A nanobody against the sulfurtransferase TusA

The starting design was a 118-residue nanobody that lay against a helical face of TusA from Alphaproteobacteria, using all three CDRs and part of its framework. Experimental measurements played no part here; structures and binding effects alike are computational predictions.

Target sequence: MQKQLFDFTGLKCPLPVLKARRALKSMAIGQLAEITADDPAAPIDFQHFCETSGHMLEQQSEQDGLFTFLIRKSNE

Starting nanobody: QVQLVESGGGLVQAGGSLRLSCAASRSVFNLHLWGWYRQAPGKQRELVAEITTDGITEYADSVKGRFTIARDNAKNTAYLQMNSLKPEDTAVYYCNAQLGGYIMEDLWGQGTQVTVSS

A model of the two together, with the target as the first chain:
């Protein structure tokens, strides 16, 4: 399983999504990105990003204000 | 339409330095993230360095300690200072800017050639 890890904690909207978008462009279709962020807006922002980009948000979770998103590269 | 214009490329001997500049043709309300990419012949384009408008930077491992990205928000310009250049740094360097409005967009420059001779 090919999973790439990205730590975007400390970044505020829109930076976590912008950095994720840039990272996903360099990934091959079918690869998985695990993204961590702590901006309270991150869950809404990543849900919107995945809906509009066509990448699949396969899982999200939260622990103590730390959000984790599993995003599968699904589009160019 | 906003355009990015790179400058500062050229031919340099190994161990030398170059400074690349990338200017947006006008201010861009939702510009948040600058990046420099490079593409050598026969290779895929790679992100070399990125900087947020707040000054937070990231670098590819191959250039850490040698390259420095900077930005000047008032001039809508990003810079890449390249020191201790090696022949493997030879590539076309592209400036990128990401806009973070409701619809996310990339702006790209046309590229500037950097050639490092041994």
């Amino acid at each position: 399983m090919q999973k790439q890890l990205f730590d975007f904690t400390g970044l505020k909207c829109p930076l976590p999504v912008l950095k994720a978008r840039r990272a996903l462009k360099s990934m091959a279709i079918g690869q998985l990105a695990e993204i961590t962020a702590d901006d309270p807006a991150a869950p809404i922002d990543f849900q919107h990003f995945c809906e509009t980009s066509g990448h699949m948000l396969e899982q999200q979770s939260e622990q103590d204000g730390l959000f984790t998103f599993l995003i599968r590269k699904s589009n160019e | 339409q906003v355009q990015l214009v790179e400058s500062g490329g050229g031919l340099v001997q190994a161990g030398g330095s170059l400074r690349l500049s990338c200017a947006a043709s006008r201010s861009v309300f939702n510009l948040h993230l600058w990046g420099w990419y490079r593409q050598a012949p026969g290779k895929q384009r790679e992100l070399v360095a990125e900087i947020t408008t707040d000054g937070i930077t990231e670098y590819a491992d191959s250039v850490k300690g040698r390259f420095t990205i900077a930005r000047d928000n008032a001039k809508n310009t990003a810079y890449l200072q390249m020191n201790s250049l090696k022949p493997e740094d030879t590539a076309v360097y592209y400036c990128n800017a990401q806009l973070g409005g409701y619809i996310m967009e990339d702006l790209w420059g046309q590229g500037t050639q950097v050639t490092v001779s041994s």

Residues are numbered sequentially along each chain, not by an antibody scheme. At the centre was target Arg22, held by a salt bridge from the nanobody's Glu50 and hydrogen bonds from Tyr37, Asn96 and the Trp34 backbone. Glu50 also paired with target Lys19, and Asp106 with target Arg21 and Lys25. The nanobody's His32, Leu33, Gln98 and Met104 surrounded target Leu18. Each variant was built on the best design so far, its parent, and all mutations were in the nanobody.

Tyr102Arg/Met104Thr changed CDR3, where the tyrosine lay against target His48 and the methionine covered Val17, Leu18 and Arg21. Relative to the parent, predicted binding was far worse. Arg102 found no stable partner, Thr104 fell short of target Val17, and Asp106 lost its salt bridge to target Lys25.

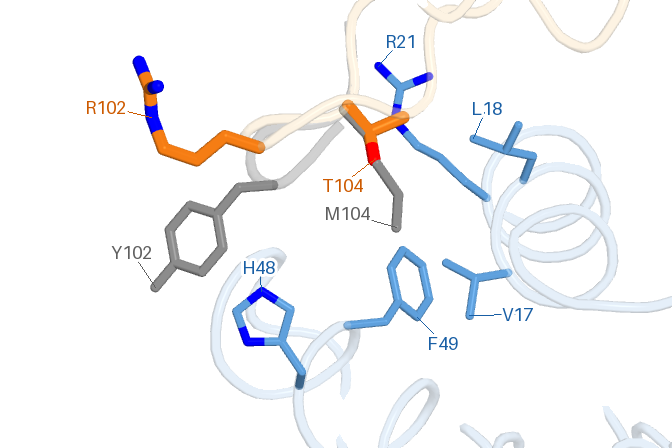
Tyr102Arg/Met104Thr near target Val17, Leu18, Arg21, His48 and Phe49, with old side chains gray, new ones orange and target residues blue. Here and below, any dashes link polar atoms that lie close in one sampled model; the text follows the consensus of the predictions, so the two can differ.

Tyr102Arg alone replaced the ring against target His48 and kept the methionine. With this mutation, the nanobody was expected to bind about as before. The contacts with target His48 and Lys25 again disappeared, so both seemed dispensable. That pointed to Met104Thr as the earlier problem, probably because threonine is too short to cover the same hydrophobic surface.

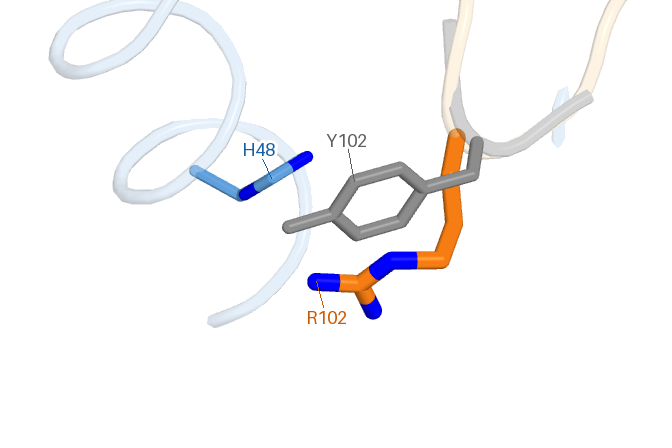
Tyr102Arg beside target His48.

Thr52Ser removed a methyl group from a CDR2 residue resting on target Leu15. Predicted affinity improved, and this variant became the parent. Serine still met Leu15, while the nanobody's Glu58 gained a salt bridge to target Lys19 and Gln98 packed against target Arg22. The smaller side chain may have let CDR2 settle more favorably.

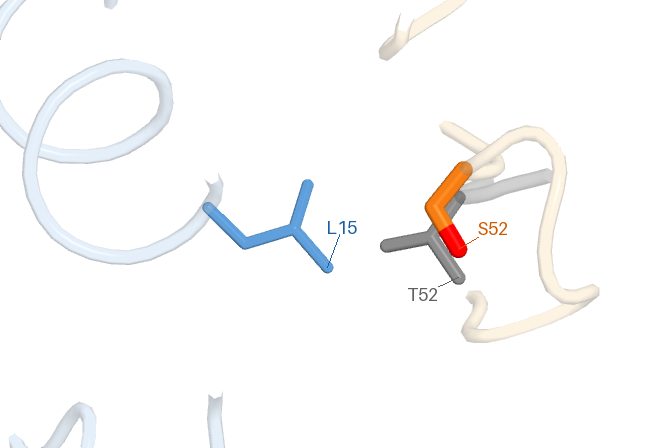
Thr52Ser beside target Leu15.

Met104Tyr/Asp106Tyr replaced the methionine over target Val17, Leu18 and Arg21 and the acid paired with Arg21 and Lys25. Against the new parent, modelled binding was much weaker, and the nanobody could not be placed reliably. Lost charge pairing or the bulk of the rings could have been responsible.

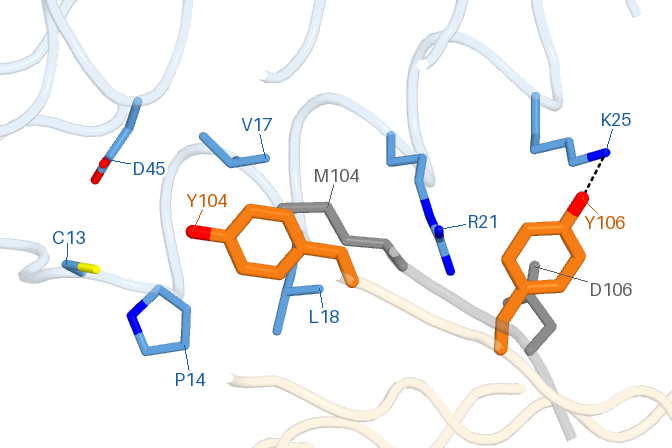
Met104Tyr/Asp106Tyr amid target residues including Val17, Leu18, Arg21 and Lys25.

Leu33Tyr/Gly35Glu altered CDR1, where the leucine packed against target Leu18 and Arg22 and the glycine just grazed Arg22. Given these mutations, the nanobody was predicted to bind far worse. No dependable binding orientation emerged. An acid near arginine looks attractive, but this crowded spot may have lacked room for one or both larger residues.

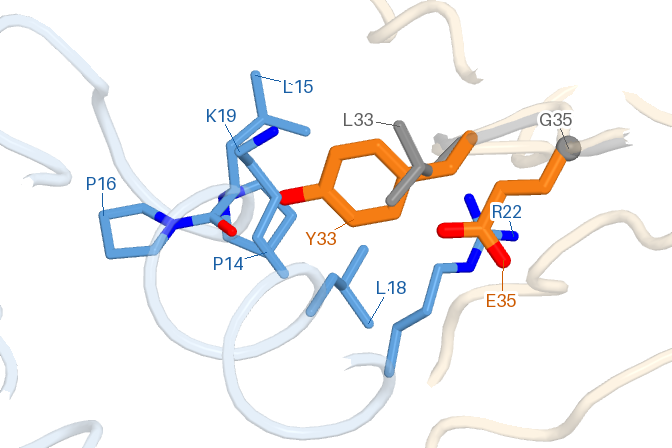
Leu33Tyr/Gly35Glu laid onto the parent's pose, near target Leu18, Lys19 and Arg22.

Gln98Trp replaced a CDR3 residue that hydrogen-bonded to target Arg21 and the Leu18 backbone while packing against Leu18 and Arg22. Computed affinity fell sharply, and the arrangement of the complex became uncertain. A rigid indole probably could not reproduce the hydrogen bonding of the slender amide in that space.

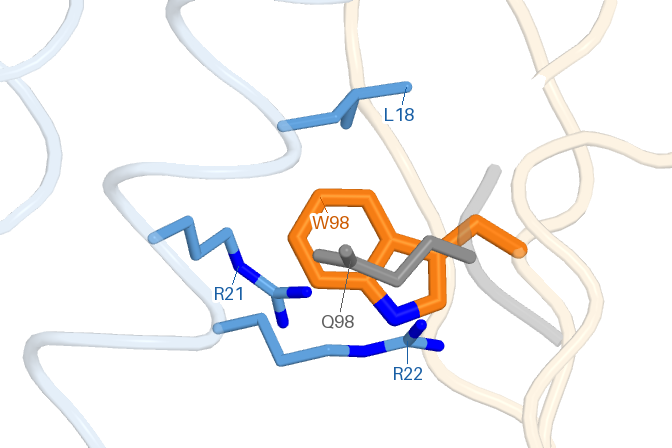
Gln98Trp laid onto the parent's pose, with target Leu18, Arg21 and Arg22.

Leu33Tyr/Ser52Asp changed the residues packed against target Leu18 and Arg22, and against Leu15, respectively. Compared with the parent, it probably bound far worse, with no trustworthy placement. Tyr33 again came under suspicion, although a charge beside hydrophobic Leu15 could also have been costly.

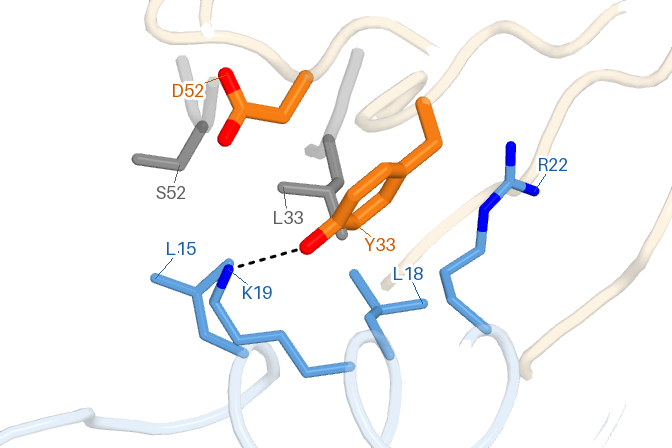
Leu33Tyr/Ser52Asp with target Leu15, Leu18, Lys19 and Arg22.

Glu50Gly/Asn96Asp removed the acid bridging target Lys19 and Arg22 and put a charge on a residue that hydrogen-bonded to Arg22. So altered, the nanobody was expected to bind much more weakly. Asp96 took over the salt bridges and Gly50 only skimmed Arg22, but the nanobody sat differently. Supplying the charge from elsewhere apparently did not preserve the fit.

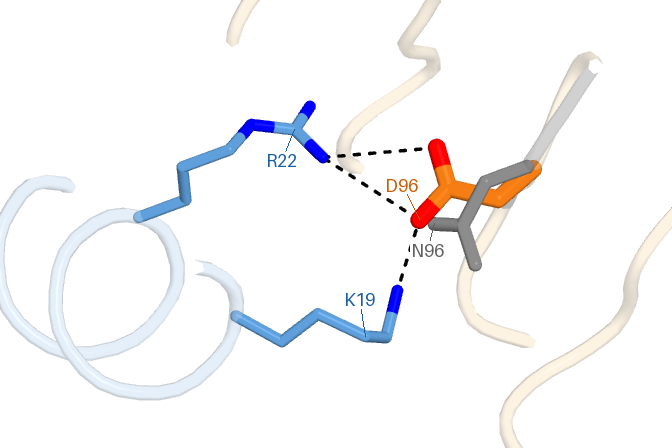
Asn96Asp with target Lys19 and Arg22, the parent laid onto the new pose.

Ile56Leu/Ile103Leu changed a CDR2 residue packed on target Leu11 and a CDR3 residue with no persistent target contact. Predicted affinity was reduced. Leu56 only brushed target Leu11 and Leu15, and Leu103 still had no partner. Looser packing at 56 was a plausible cause, though an effect of 103 on loop shape could not be excluded.

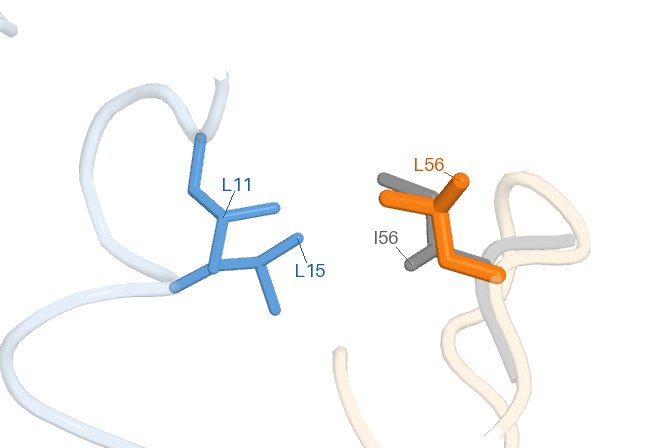
Ile56Leu near target Leu11 and Leu15.

Glu50Asp shortened the acid paired with target Lys19 and Arg22 by one methylene. Relative to the parent, modelled binding was far worse. The salt bridges survived, but Leu33 lost its packing on target Leu18, and the backbone hydrogen bonds from Trp34 to target Arg22 and from Tyr102 to target His48 vanished. Reaching the same partners with a shorter arm probably pulled the interface out of register.

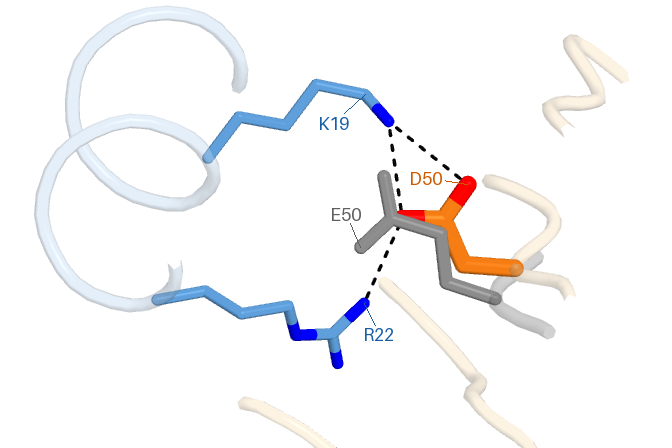
Glu50Asp with target Lys19 and Arg22.

Ser52Pro/Tyr102Phe changed the serine on target Leu15 and the tyrosine that both packed on target His48 and made a backbone hydrogen bond with it. With these mutations, much poorer binding was predicted. Pro52 still met Leu15, but Phe102 hardly reached His48, and Ile56 left target Leu11. Since position 102 had tolerated arginine, distortion of CDR2 by proline seemed the likelier cause.

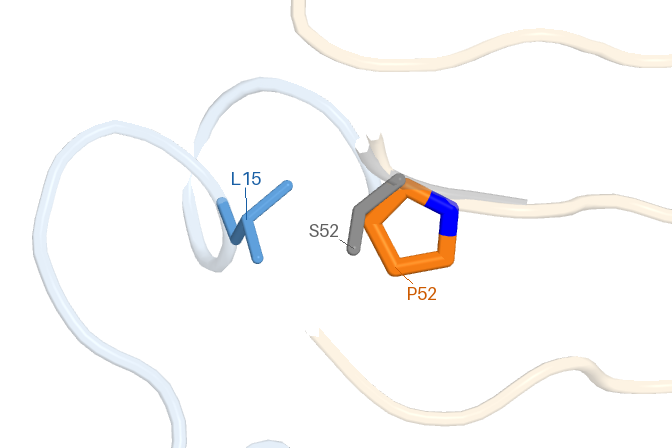
Ser52Pro beside target Leu15.

Leu33Ile/Ser52Asn altered the leucine against target Leu18 and Arg22 and the serine against Leu15. Expected affinity dropped steeply, and no convincing complex was obtained. Different branching at 33 or extra bulk at 52 may have spoiled a close fit.

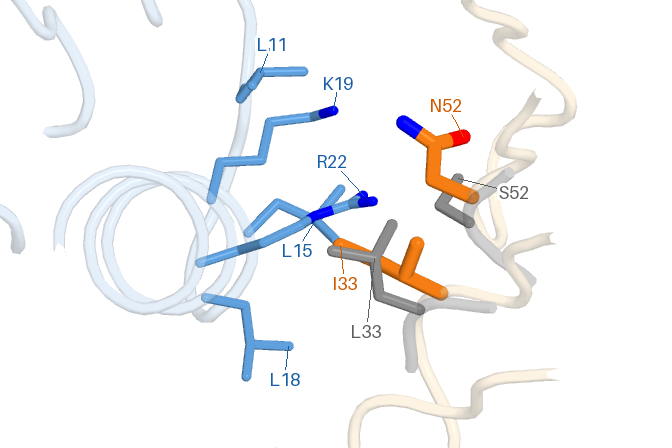
Leu33Ile/Ser52Asn near target Leu11, Leu15, Leu18, Lys19 and Arg22.

Trp34Arg/Asp106Trp replaced a residue whose backbone hydrogen-bonded to target Arg22 and the acid paired with Arg21 and Lys25. Compared with the parent, it probably bound far worse, and its position on the target was unresolved. Adding a positive charge and removing a negative one likely suited this basic surface poorly, and losing Trp34 may also have disturbed the nanobody's own packing.

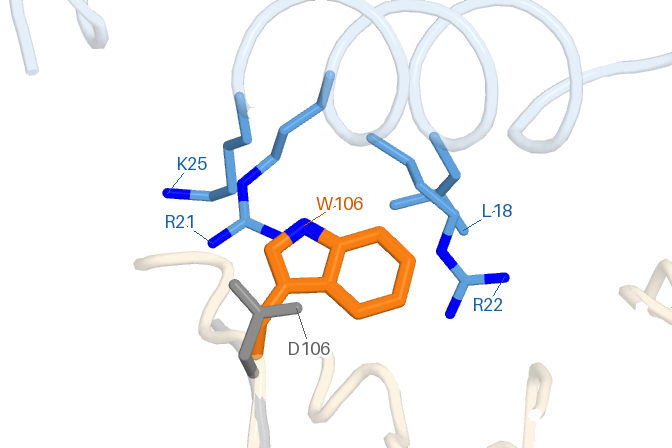
Asp106Trp laid onto the parent's pose, with target Leu18, Arg21, Arg22 and Lys25.

His32Tyr enlarged a CDR1 ring lying on target Pro14 and Leu18. Given this mutation, the nanobody was predicted to bind no differently, and the parent was kept. Tyrosine covered the same residues, suggesting that either ring would serve, although Glu58 lost its salt bridge to target Lys19.

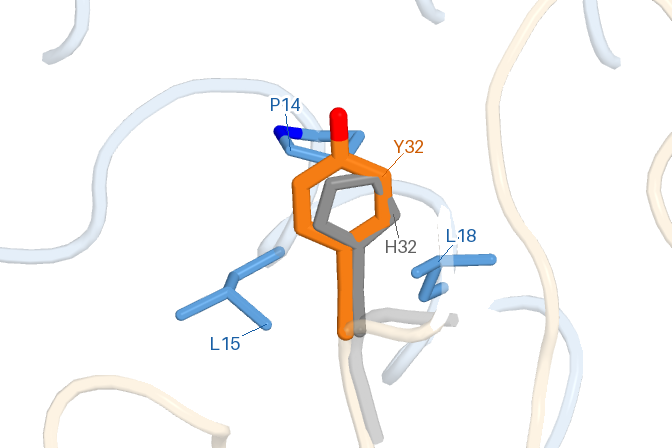
His32Tyr near target Pro14, Leu15 and Leu18.

Gln98Ala/Glu105Trp changed the glutamine hydrogen-bonded to target Leu18 and Arg21 and an acid at the fringe of Arg21. Computed affinity was greatly reduced. Neither new residue made more than glancing contact. Leu33 gained a backbone hydrogen bond to target Arg22, but Tyr37 and Leu47 stopped packing on that arginine, and Glu58 lost target Lys19. Losing the glutamine's hydrogen bonds was a likely cause, though it was not isolated here.

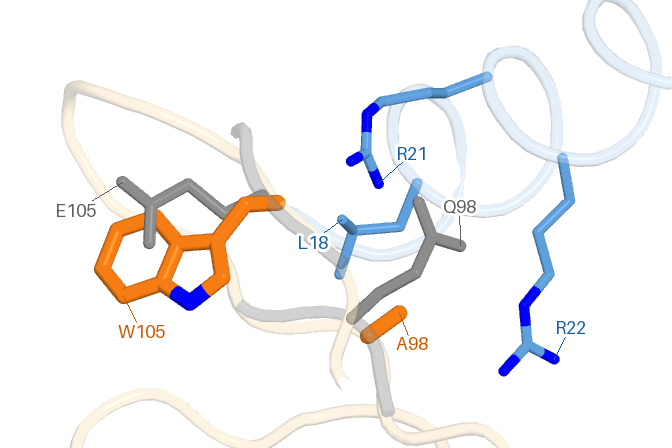
Gln98Ala/Glu105Trp with target Leu18, Arg21 and Arg22.

Tyr102His put a smaller ring in place of the tyrosine against target His48. Relative to the parent, predicted binding was about the same, and the mutation was not retained. His102 scarcely met His48, while Met104 picked up target Phe49. Again the His48 contact appeared to matter little.

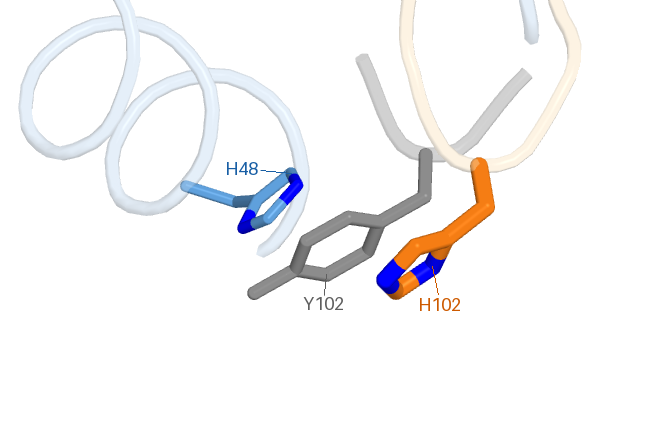
Tyr102His beside target His48.

Glu58Asp/Gly100Leu shortened the CDR2 acid paired with target Lys19 and added a side chain to a CDR3 glycine that only grazed target Leu18. With these mutations, the nanobody was expected to bind better, and both were kept. Asp58 held the salt bridge, and Leu100 packed on target Pro14, which His32 gave up. Ile56 gained target Leu15, Gln98 shifted its packing from target Arg22 to Arg21, and the backbone hydrogen bond to Arg22 passed from Trp34 to Leu33. Added hydrophobic contact may have helped, but neither mutation was tested alone.

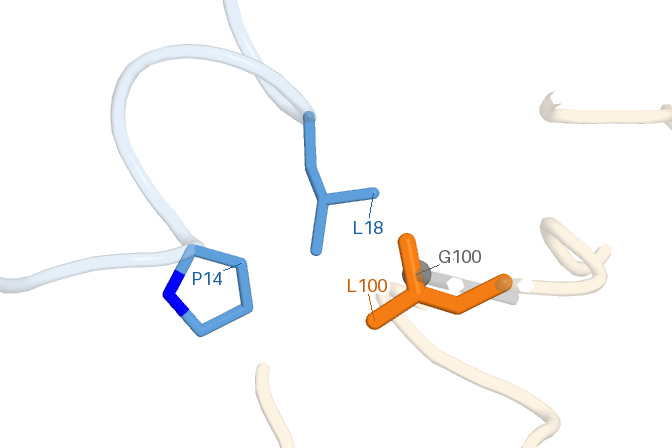
Gly100Leu near target Pro14 and Leu18.

The best design overall carried Thr52Ser/Glu58Asp/Gly100Leu. It was predicted to bind better than the start, with moderate confidence in its modelled interface.

Final nanobody: QVQLVESGGGLVQAGGSLRLSCAASRSVFNLHLWGWYRQAPGKQRELVAEISTDGITDYADSVKGRFTIARDNAKNTAYLQMNSLKPEDTAVYYCNAQLLGYIMEDLWGQGTQVTVSS

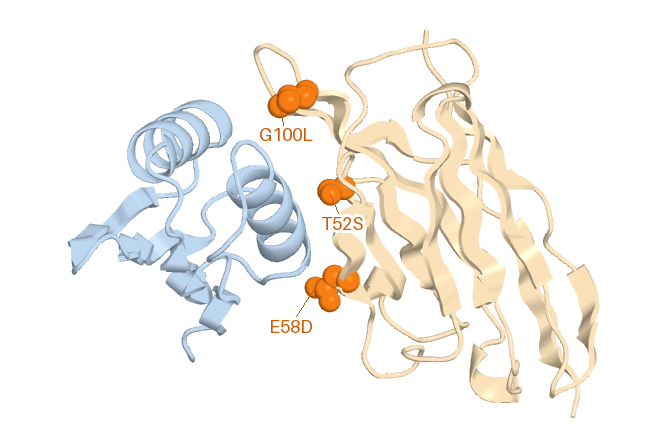
The final complex, with TusA pale blue, the nanobody pale orange and side chains that differ from the start as orange spheres.

The predictions favor a binder that meets this target's basic residues with well-placed acids and covers the hydrophobic surface between them. Position 50 needs the reach of glutamate for target Lys19 and Arg22, with Tyr37 and Asn96 also holding Arg22, Asp58 pairing with Lys19, and Asp106 with Arg21 and Lys25. Position 98 favors glutamine for its hydrogen bonds to target Arg21 and the Leu18 backbone. The preferred packing uses Leu33 on target Leu18, Met104 on Val17, a small serine at 52 on Leu15, Ile56 on Leu11 and Leu15, and probably Leu100 on Pro14. Positions 32 and 102 allow some variety. The predictions argue against shortening or relocating the acid at 50 and against a large ring at 98. From paired mutations only, they also discourage changing Leu33 or Met104, removing the charge at 106, or putting anything larger than serine at 52.